# Reading the interface between a minibinder and an HxlR-family regulator

The starting design is a helical minibinder of 65 residues, modelled against an HxlR-family transcriptional regulator from Streptomyces.

Target: MTRSRAQDPNVCGVTAAIAVIDGKWKTSLLWLLESGPQRPGELRRRLPGLSEKVLTQALREMVEDGLVHREVHDVLPLKTVYSLTAFGRELSELLGPLSDWGHRRLERLAAS

Starting design: MSEEIRVFIIELGIDIEEVIEMDQEELDRYFEEVIRENGLDITVDDFFDFFLMAYWEYLDELEEQ

The predicted pose of the binder on its target:
């Protein structure tokens, strides 16, 4: 999927927000990072089916978009820790009501 | 430091492009074998972090070209 780089002044704000969480895994990563800083091994084990290539690419894009902070600790053993920025946490909180709506839709489909 | 990490991965004979495509189970078995065969005193999860640092640096270099 080609990632949008739209700088179009006519782009809807909702469309722009969706673009930064585009793809299967970014909303899941936001959710996992809400609980605090995570190592990449912790993230991958909680997301079965996620390849390391896709994990790395998603995290790089989220860092570039200002949603995730990457910290490399110079301790033994060397480790990398990912956490939400303030901007990333704002987006994660806005996704809560959207998730609630989505769950209600799934319940409606199951009831029919 | 990043160059030293990549050199170490290469010296172990690890093809970054091939390994990055493995699923989680396959990759765990592969890293367990690499650790054992080379006598490394490191866990699979720590080696995974080390490998991803190498991959991250590899991608940074591609973007700078």
């Amino acid at each position: 999927m080609t990632r949008s780089r739209a700088q179009d002044p006519n782009v809807c704000g909702v469309t722009a927000a969706i673009a930064v969480i585009d793809g299967k895994w970014k909303t899941s990563l936001l959710w996992l990072l809400e609980s605090g800083p995570q190592r990449p091994g912790e993230l991958r084990r909680r997301l079965p089916g996620l390849s390391e290539k896709v994990l790395t690419q998603a995290l790089r894009e989220m860092v570039e978009d200002g949603l995730v902070h990457r910290e490399v600790h110079d301790v033994l053993p060397l480790k990398t820790v990912y956490s939400l920025t303030a901007f990333g946490r704002e987006l994660s909180e806005l996704l809560g009501p959207l998730s609630d709506w989505g769950h209600r839709r799934l319940e409606r489909l199951a009831a029919s | 430091m990043s160059e030293e990490i990549r050199v170490f991965i290469i010296e172990l004979g690890i093809d970054i492009e091939e390994v990055i495509e493995m699923d989680q189970e396959e990759l765990d078995r592969y890293f367990e074998e690499v650790i054992r065969e080379n006598g490394l005193d490191i866990t699979v999860d720590d080696f995974f972090d080390f490998f991803l640092m190498a991959y991250w640096e590899y991608l940074d270099e591609l973007e700078e070209q």

The binder's helix 4 supplies most of the contacts. Its F48 and L52 rest on the target's P40, its W56 lies against the target's L59, R60, R70 and Y82, and its acidic residues pair with the target's R39, R45 and R60. Binder helices 2 and 3 meet the target's R44, E52 and K53.

All structures and changes in binding described here come from computation, with no measurement to confirm them. Each step makes one or two swaps in the template, the best design so far, and is compared with it.

## The flanks of the interface

Q: Binder D28 forms a salt bridge with the target's R44, and binder L59 leans on the target's R60. What do D28Q and L59E do together?

A: The result is a far poorer predicted binder, and the template stays. The variant has no reliable pose from which to read contacts. Losing a charge pair or a hydrophobic contact could be responsible, but this step cannot separate the two.

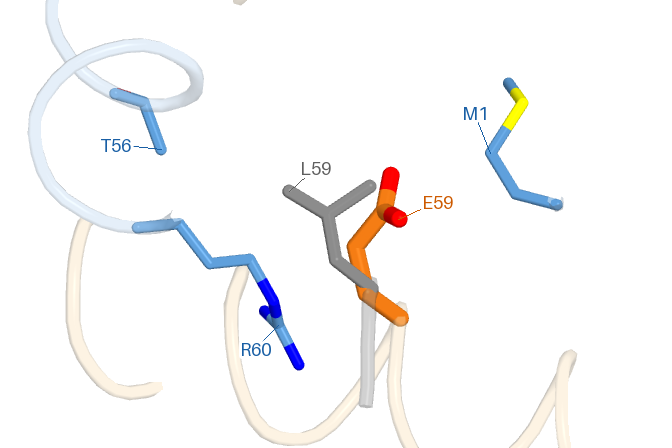
L59E near the target's M1, T56 and R60, with the old side chain gray, the new one orange and target residues blue. Here and below, any dashes link polar atoms that lie close in one sampled model; some don't hold up in repeat predictions, and the text doesn't count them.

Q: What if E21F replaces the binder's salt bridge to the target's K53 with an aromatic ring?

A: Predicted binding is about the same, so the swap is not kept. The ring lies against K53, where contact with the lysine's carbon chain may make up for the lost charge pair.

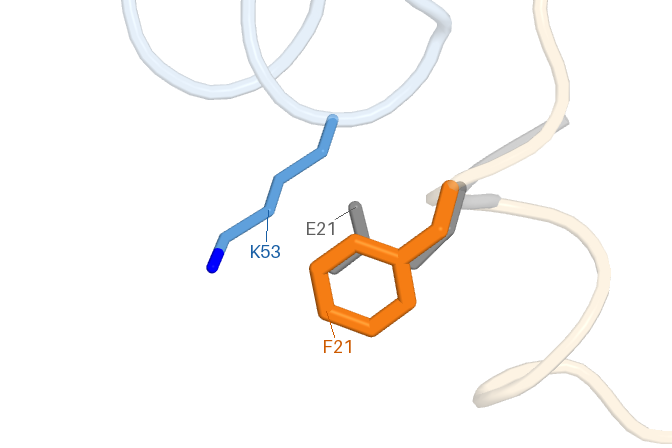
E21F beside the target's K53.

Q: Binder I20 touches the target's E52 and K53, and binder L27 also touches E52. How does the pair I20A and L27Q fare?

A: The modelled interface improves, and this becomes the template. Binder A20 makes a backbone-to-backbone hydrogen bond with the target's K53, while binder Q27 hydrogen-bonds to the target's R44 and E52. A smaller side chain may let the backbones approach, and an amide plausibly suits charged neighbours better than leucine does. Neither swap can be credited alone.

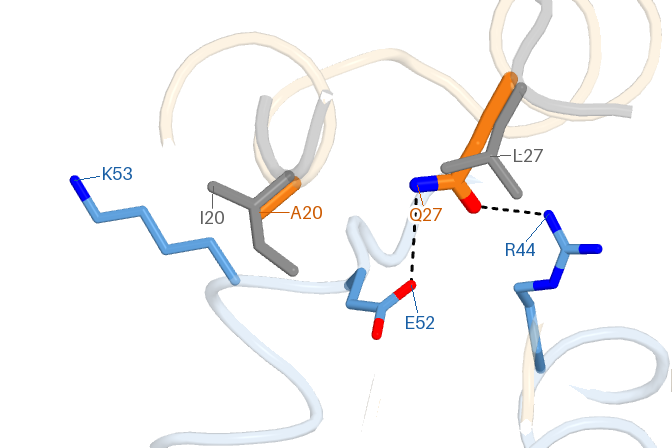
I20A and L27Q with the target's R44, E52 and K53.

Q: In this template, the binder's first residue has no consistent contact with the target. Does M1S matter?

A: The prediction hardly moves, and the template keeps methionine. The serine only grazes the target's L78, suggesting that this end of the chain contributes little.

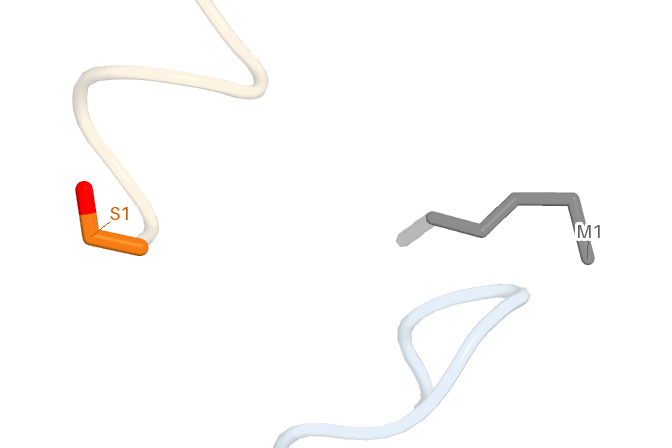
M1S, with the old binder laid onto the new pose and no target residue close enough to draw.

## The middle of helix 4

Q: Binder F50 brushes the target's L78, while binder L52 sits against the target's P40, E52 and L55. What follows from F50L with L52Y?

A: This is a poorer predicted binder, and both swaps are dropped. Binder L50 still just reaches L78. The tyrosine adds contacts with the target's T56 and Y82, including a hydrogen bond to Y82, but binder F48 loses its contact with the target's L55. The cost of burying a hydroxyl is one possible explanation, although the paired swaps leave the cause open.

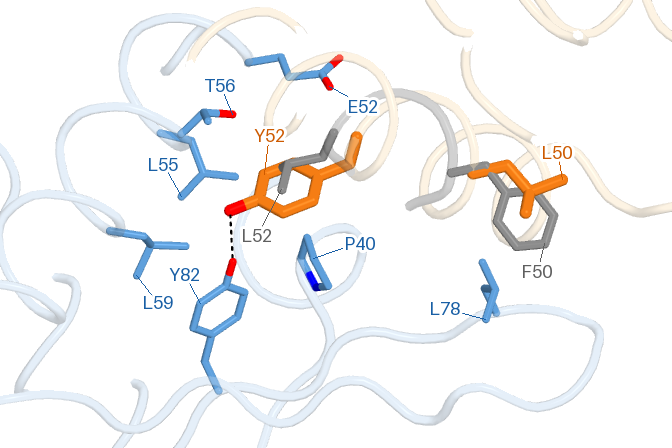
F50L and L52Y among the target's P40, E52, L55, T56, L59, L78 and Y82.

Q: Binder D46 pairs with the target's R39. What happens when D46E lengthens the acid by one carbon?

A: The modelled interface is no better or worse, and aspartate stays. The glutamate makes only glancing contact with R39, so this salt bridge appears dispensable, perhaps because binder D49 also pairs with that arginine.

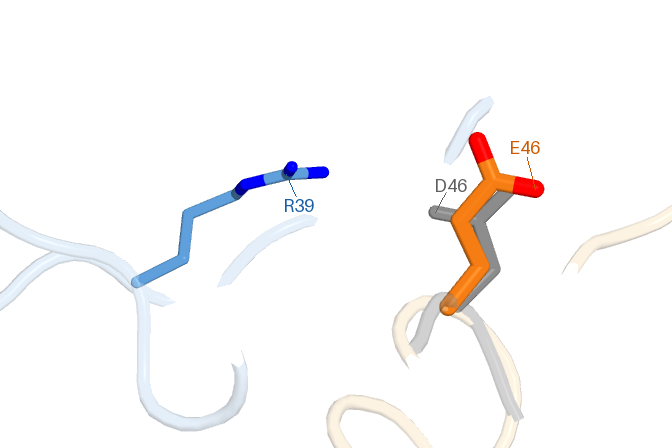
D46E next to the target's R39.

Q: Binder L52 contacts the target's P40, E52 and L55, with a backbone hydrogen bond to E52. What does L52F do by itself?

A: It gives a better predicted binder and is carried forward. The hydrogen bond goes, but the ring keeps all three neighbours and extends to the target's T56 and Y82. It probably fills this largely nonpolar patch more completely. Tyrosine reaches the same residues, which casts suspicion on its hydroxyl, though F50L accompanies it in that step.

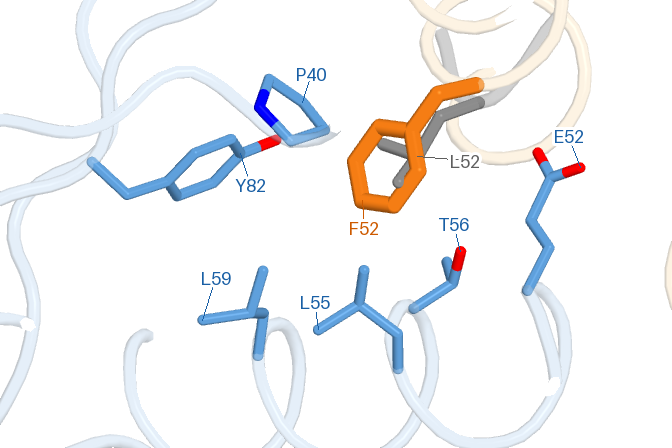
L52F with the target's P40, E52, L55, T56, L59 and Y82.

Q: Binder W56 lies against the target's L59, R60, R70 and Y82, with a backbone hydrogen bond to R60. With two arginines nearby, how does W56E fare?

A: The modelled interface deteriorates sharply, and tryptophan stays. The glutamate forms a salt bridge with R70 and a hydrogen bond to Y82. These apparently cannot replace a broad ring that covers both nonpolar surface and the flanks of arginine side chains.

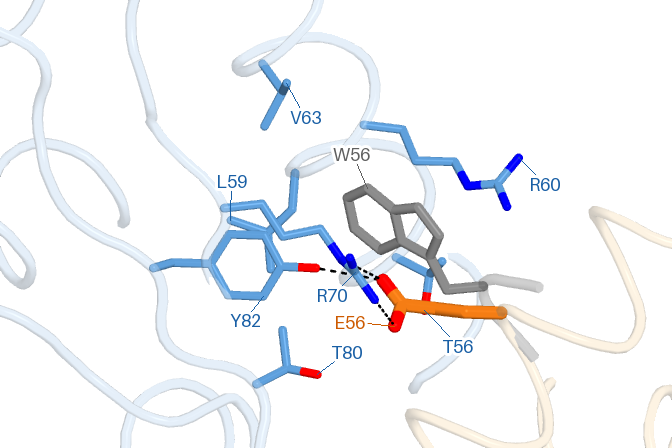
W56E amid the target's T56, L59, R60, V63, R70, T80 and Y82.

## From the binder's helices 1 to 3 across to helix 4

Q: Binder M22, in a loop, just brushes the target's S51. What does M22Q change?

A: Very little in the prediction, and the template is unchanged. Glutamine makes the same faint contact, as might be expected at the edge of an interface.

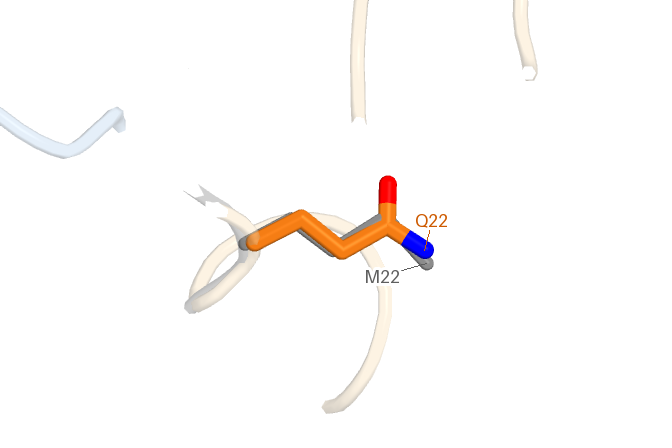
M22Q, with no target residue near enough to draw.

Q: Binder Q27 hydrogen-bonds to the target's R44 and E52. What comes of Q27R?

A: A much poorer predicted binder, so glutamine remains. The new arginine puts a positive charge close to the target's R44. Binder Q24 also loses its hydrogen bonds to the backbone of the target's L47 and L50, and binder D28 loses its salt bridge to the target's R45. Repulsion probably unsettles this whole polar network.

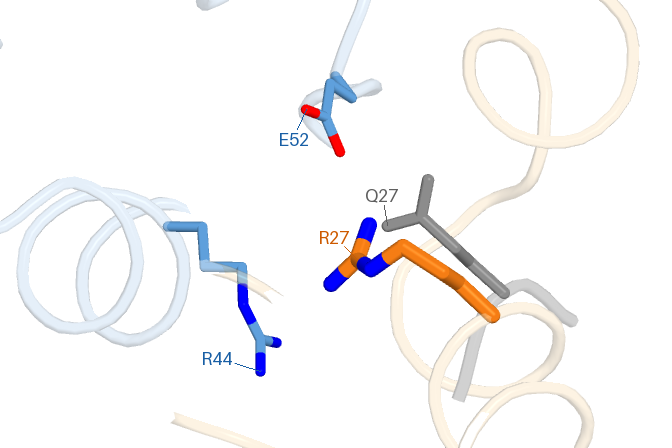
Q27R with the target's R44 and E52.

Q: Binder S2 grazes the target's L78, and binder W56 covers the target's L59, R60, R70 and Y82. What about S2Y combined with W56K?

A: The modelled interface deteriorates greatly, and neither swap is kept. No dependable pose emerges. W56K is the likelier cause, since it removes the ring, as W56E does, and would bring a positive charge near two arginines. A contribution from S2Y cannot be excluded.

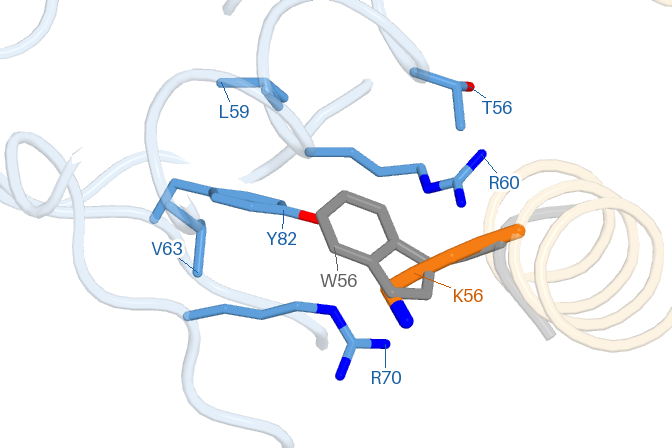
W56K with the target's T56, L59, R60, V63, R70 and Y82.

Q: Binder D49 lies against the target's R39, forms a salt bridge with it and hydrogen-bonds to the backbone of the target's G41. How does D49M turn out?

A: The variant is a far poorer predicted binder, and aspartate is retained. Its placement on the target is too uncertain to show new contacts. Methionine cannot reproduce the carboxylate's two polar interactions, which probably anchor this part of helix 4.

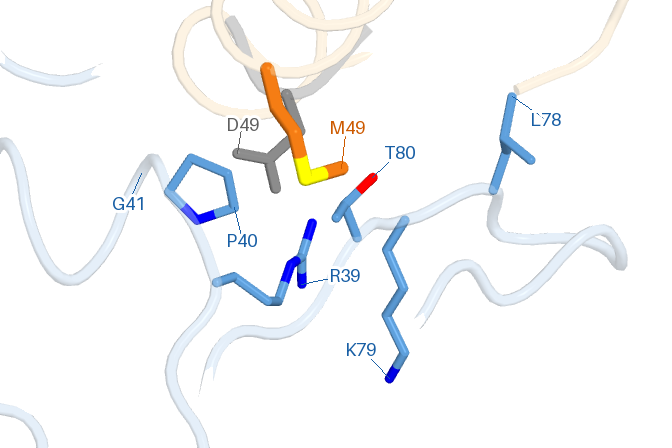
D49M laid onto the earlier design's pose, with the target's R39, P40, G41, L78, K79 and T80.

Q: Binder E21 both touches and forms a salt bridge with the target's K53. What is the effect of the shorter acid in E21D?

A: Predicted binding holds level, and the template keeps glutamate. Aspartate touches K53 without the salt bridge. Together with E21F, this suggests that the charge pair is optional.

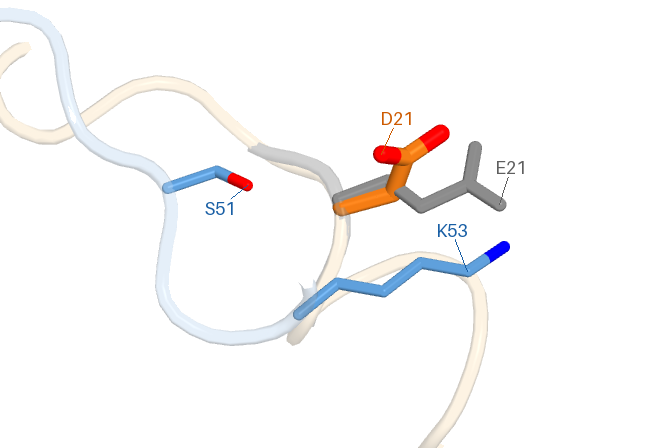
E21D near the target's S51 and K53.

## Along helix 4

Q: Binder F50 now rests on the target's L78. What happens when F50A removes the ring?

A: The modelled interface is about as good as before, and the swap is set aside. Alanine has no lasting target contact, and binder I5 also lets go of L78. These contacts seem to add little.

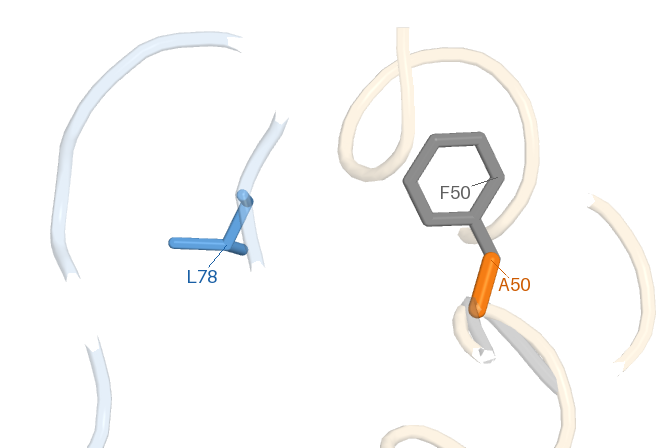
F50A beside the target's L78.

Q: Binder D60 forms a salt bridge with the target's R60. How does D60Y compare?

A: It is a poorer predicted binder, so aspartate stays. The tyrosine scarcely reaches the arginine, and binder W56 loses its backbone hydrogen bond to that same residue. The acid may help hold the target's R60 in place beside the tryptophan.

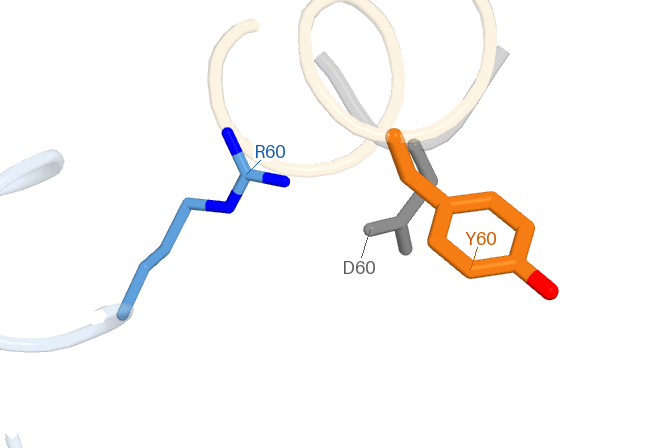
D60Y next to the target's R60.

Q: Binder F51 presses against the target's E52. What does F51N do?

A: The modelled interface improves, and the swap joins the template. Asparagine hydrogen-bonds to the target's E52, which also gains a contact with binder A20, while binder W56 picks up the target's T56. A small hydrogen-bond donor is probably a better neighbour for a carboxylate than a nonpolar ring is.

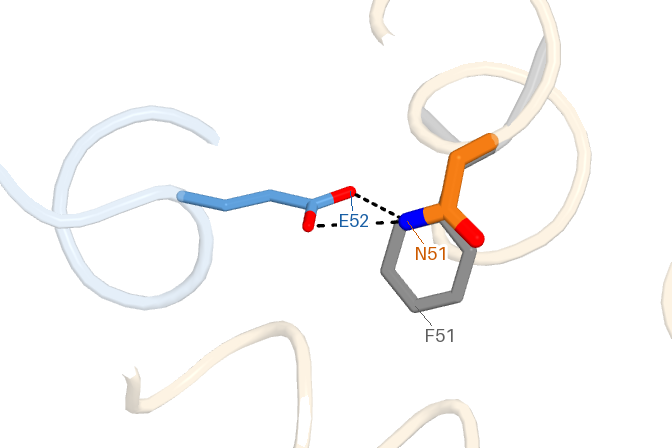
F51N with the target's E52.

Q: Binder F48 spans the target's P40, G41, R44 and E52. What results from F48V?

A: A far poorer predicted binder, and phenylalanine stays. Of those four residues, valine reaches only R44. Binder A20 also loses a backbone hydrogen bond to the target's E52, and binder D28 loses its salt bridge to the target's R45. Valine is probably too short to fill the space, and its branched shape is less suited to a helix.

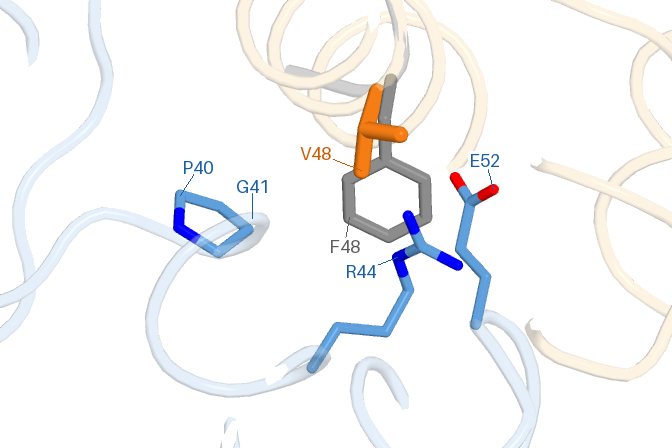
F48V with the target's P40, G41, R44 and E52.

## The whole interface

The best design carries I20A, L27Q, F51N and L52F. It is a far better predicted binder than the starting design, and its interface is modelled with confidence.

Final design: MSEEIRVFIIELGIDIEEVAEMDQEEQDRYFEEVIRENGLDITVDDFFDFNFMAYWEYLDELEEQ

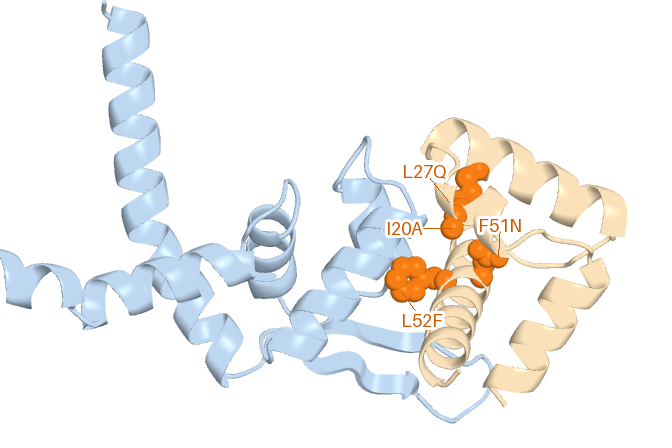
The final complex, with the target pale blue, the binder pale orange and side chains that differ from the start as orange spheres.

The predictions favor an aromatic core on binder helix 4: F48 over the target's P40 and G41, F52 reaching the target's L55, T56 and Y82, and W56 against the target's L59, R60 and R70. Around the target's E52 they favor neutral amides, N51 and Q27, the latter introduced together with a small residue at binder position 20. They also favor acids at binder position 49, facing the target's R39 and G41, and position 60, facing the target's R60. Binder positions 1, 21, 22, 46 and 50 tolerate the single swaps tried.

The same predictions argue against shrinking F48, trading W56 for a charged residue, removing the acids at 49 or 60, and placing a positive charge beside the target's R44.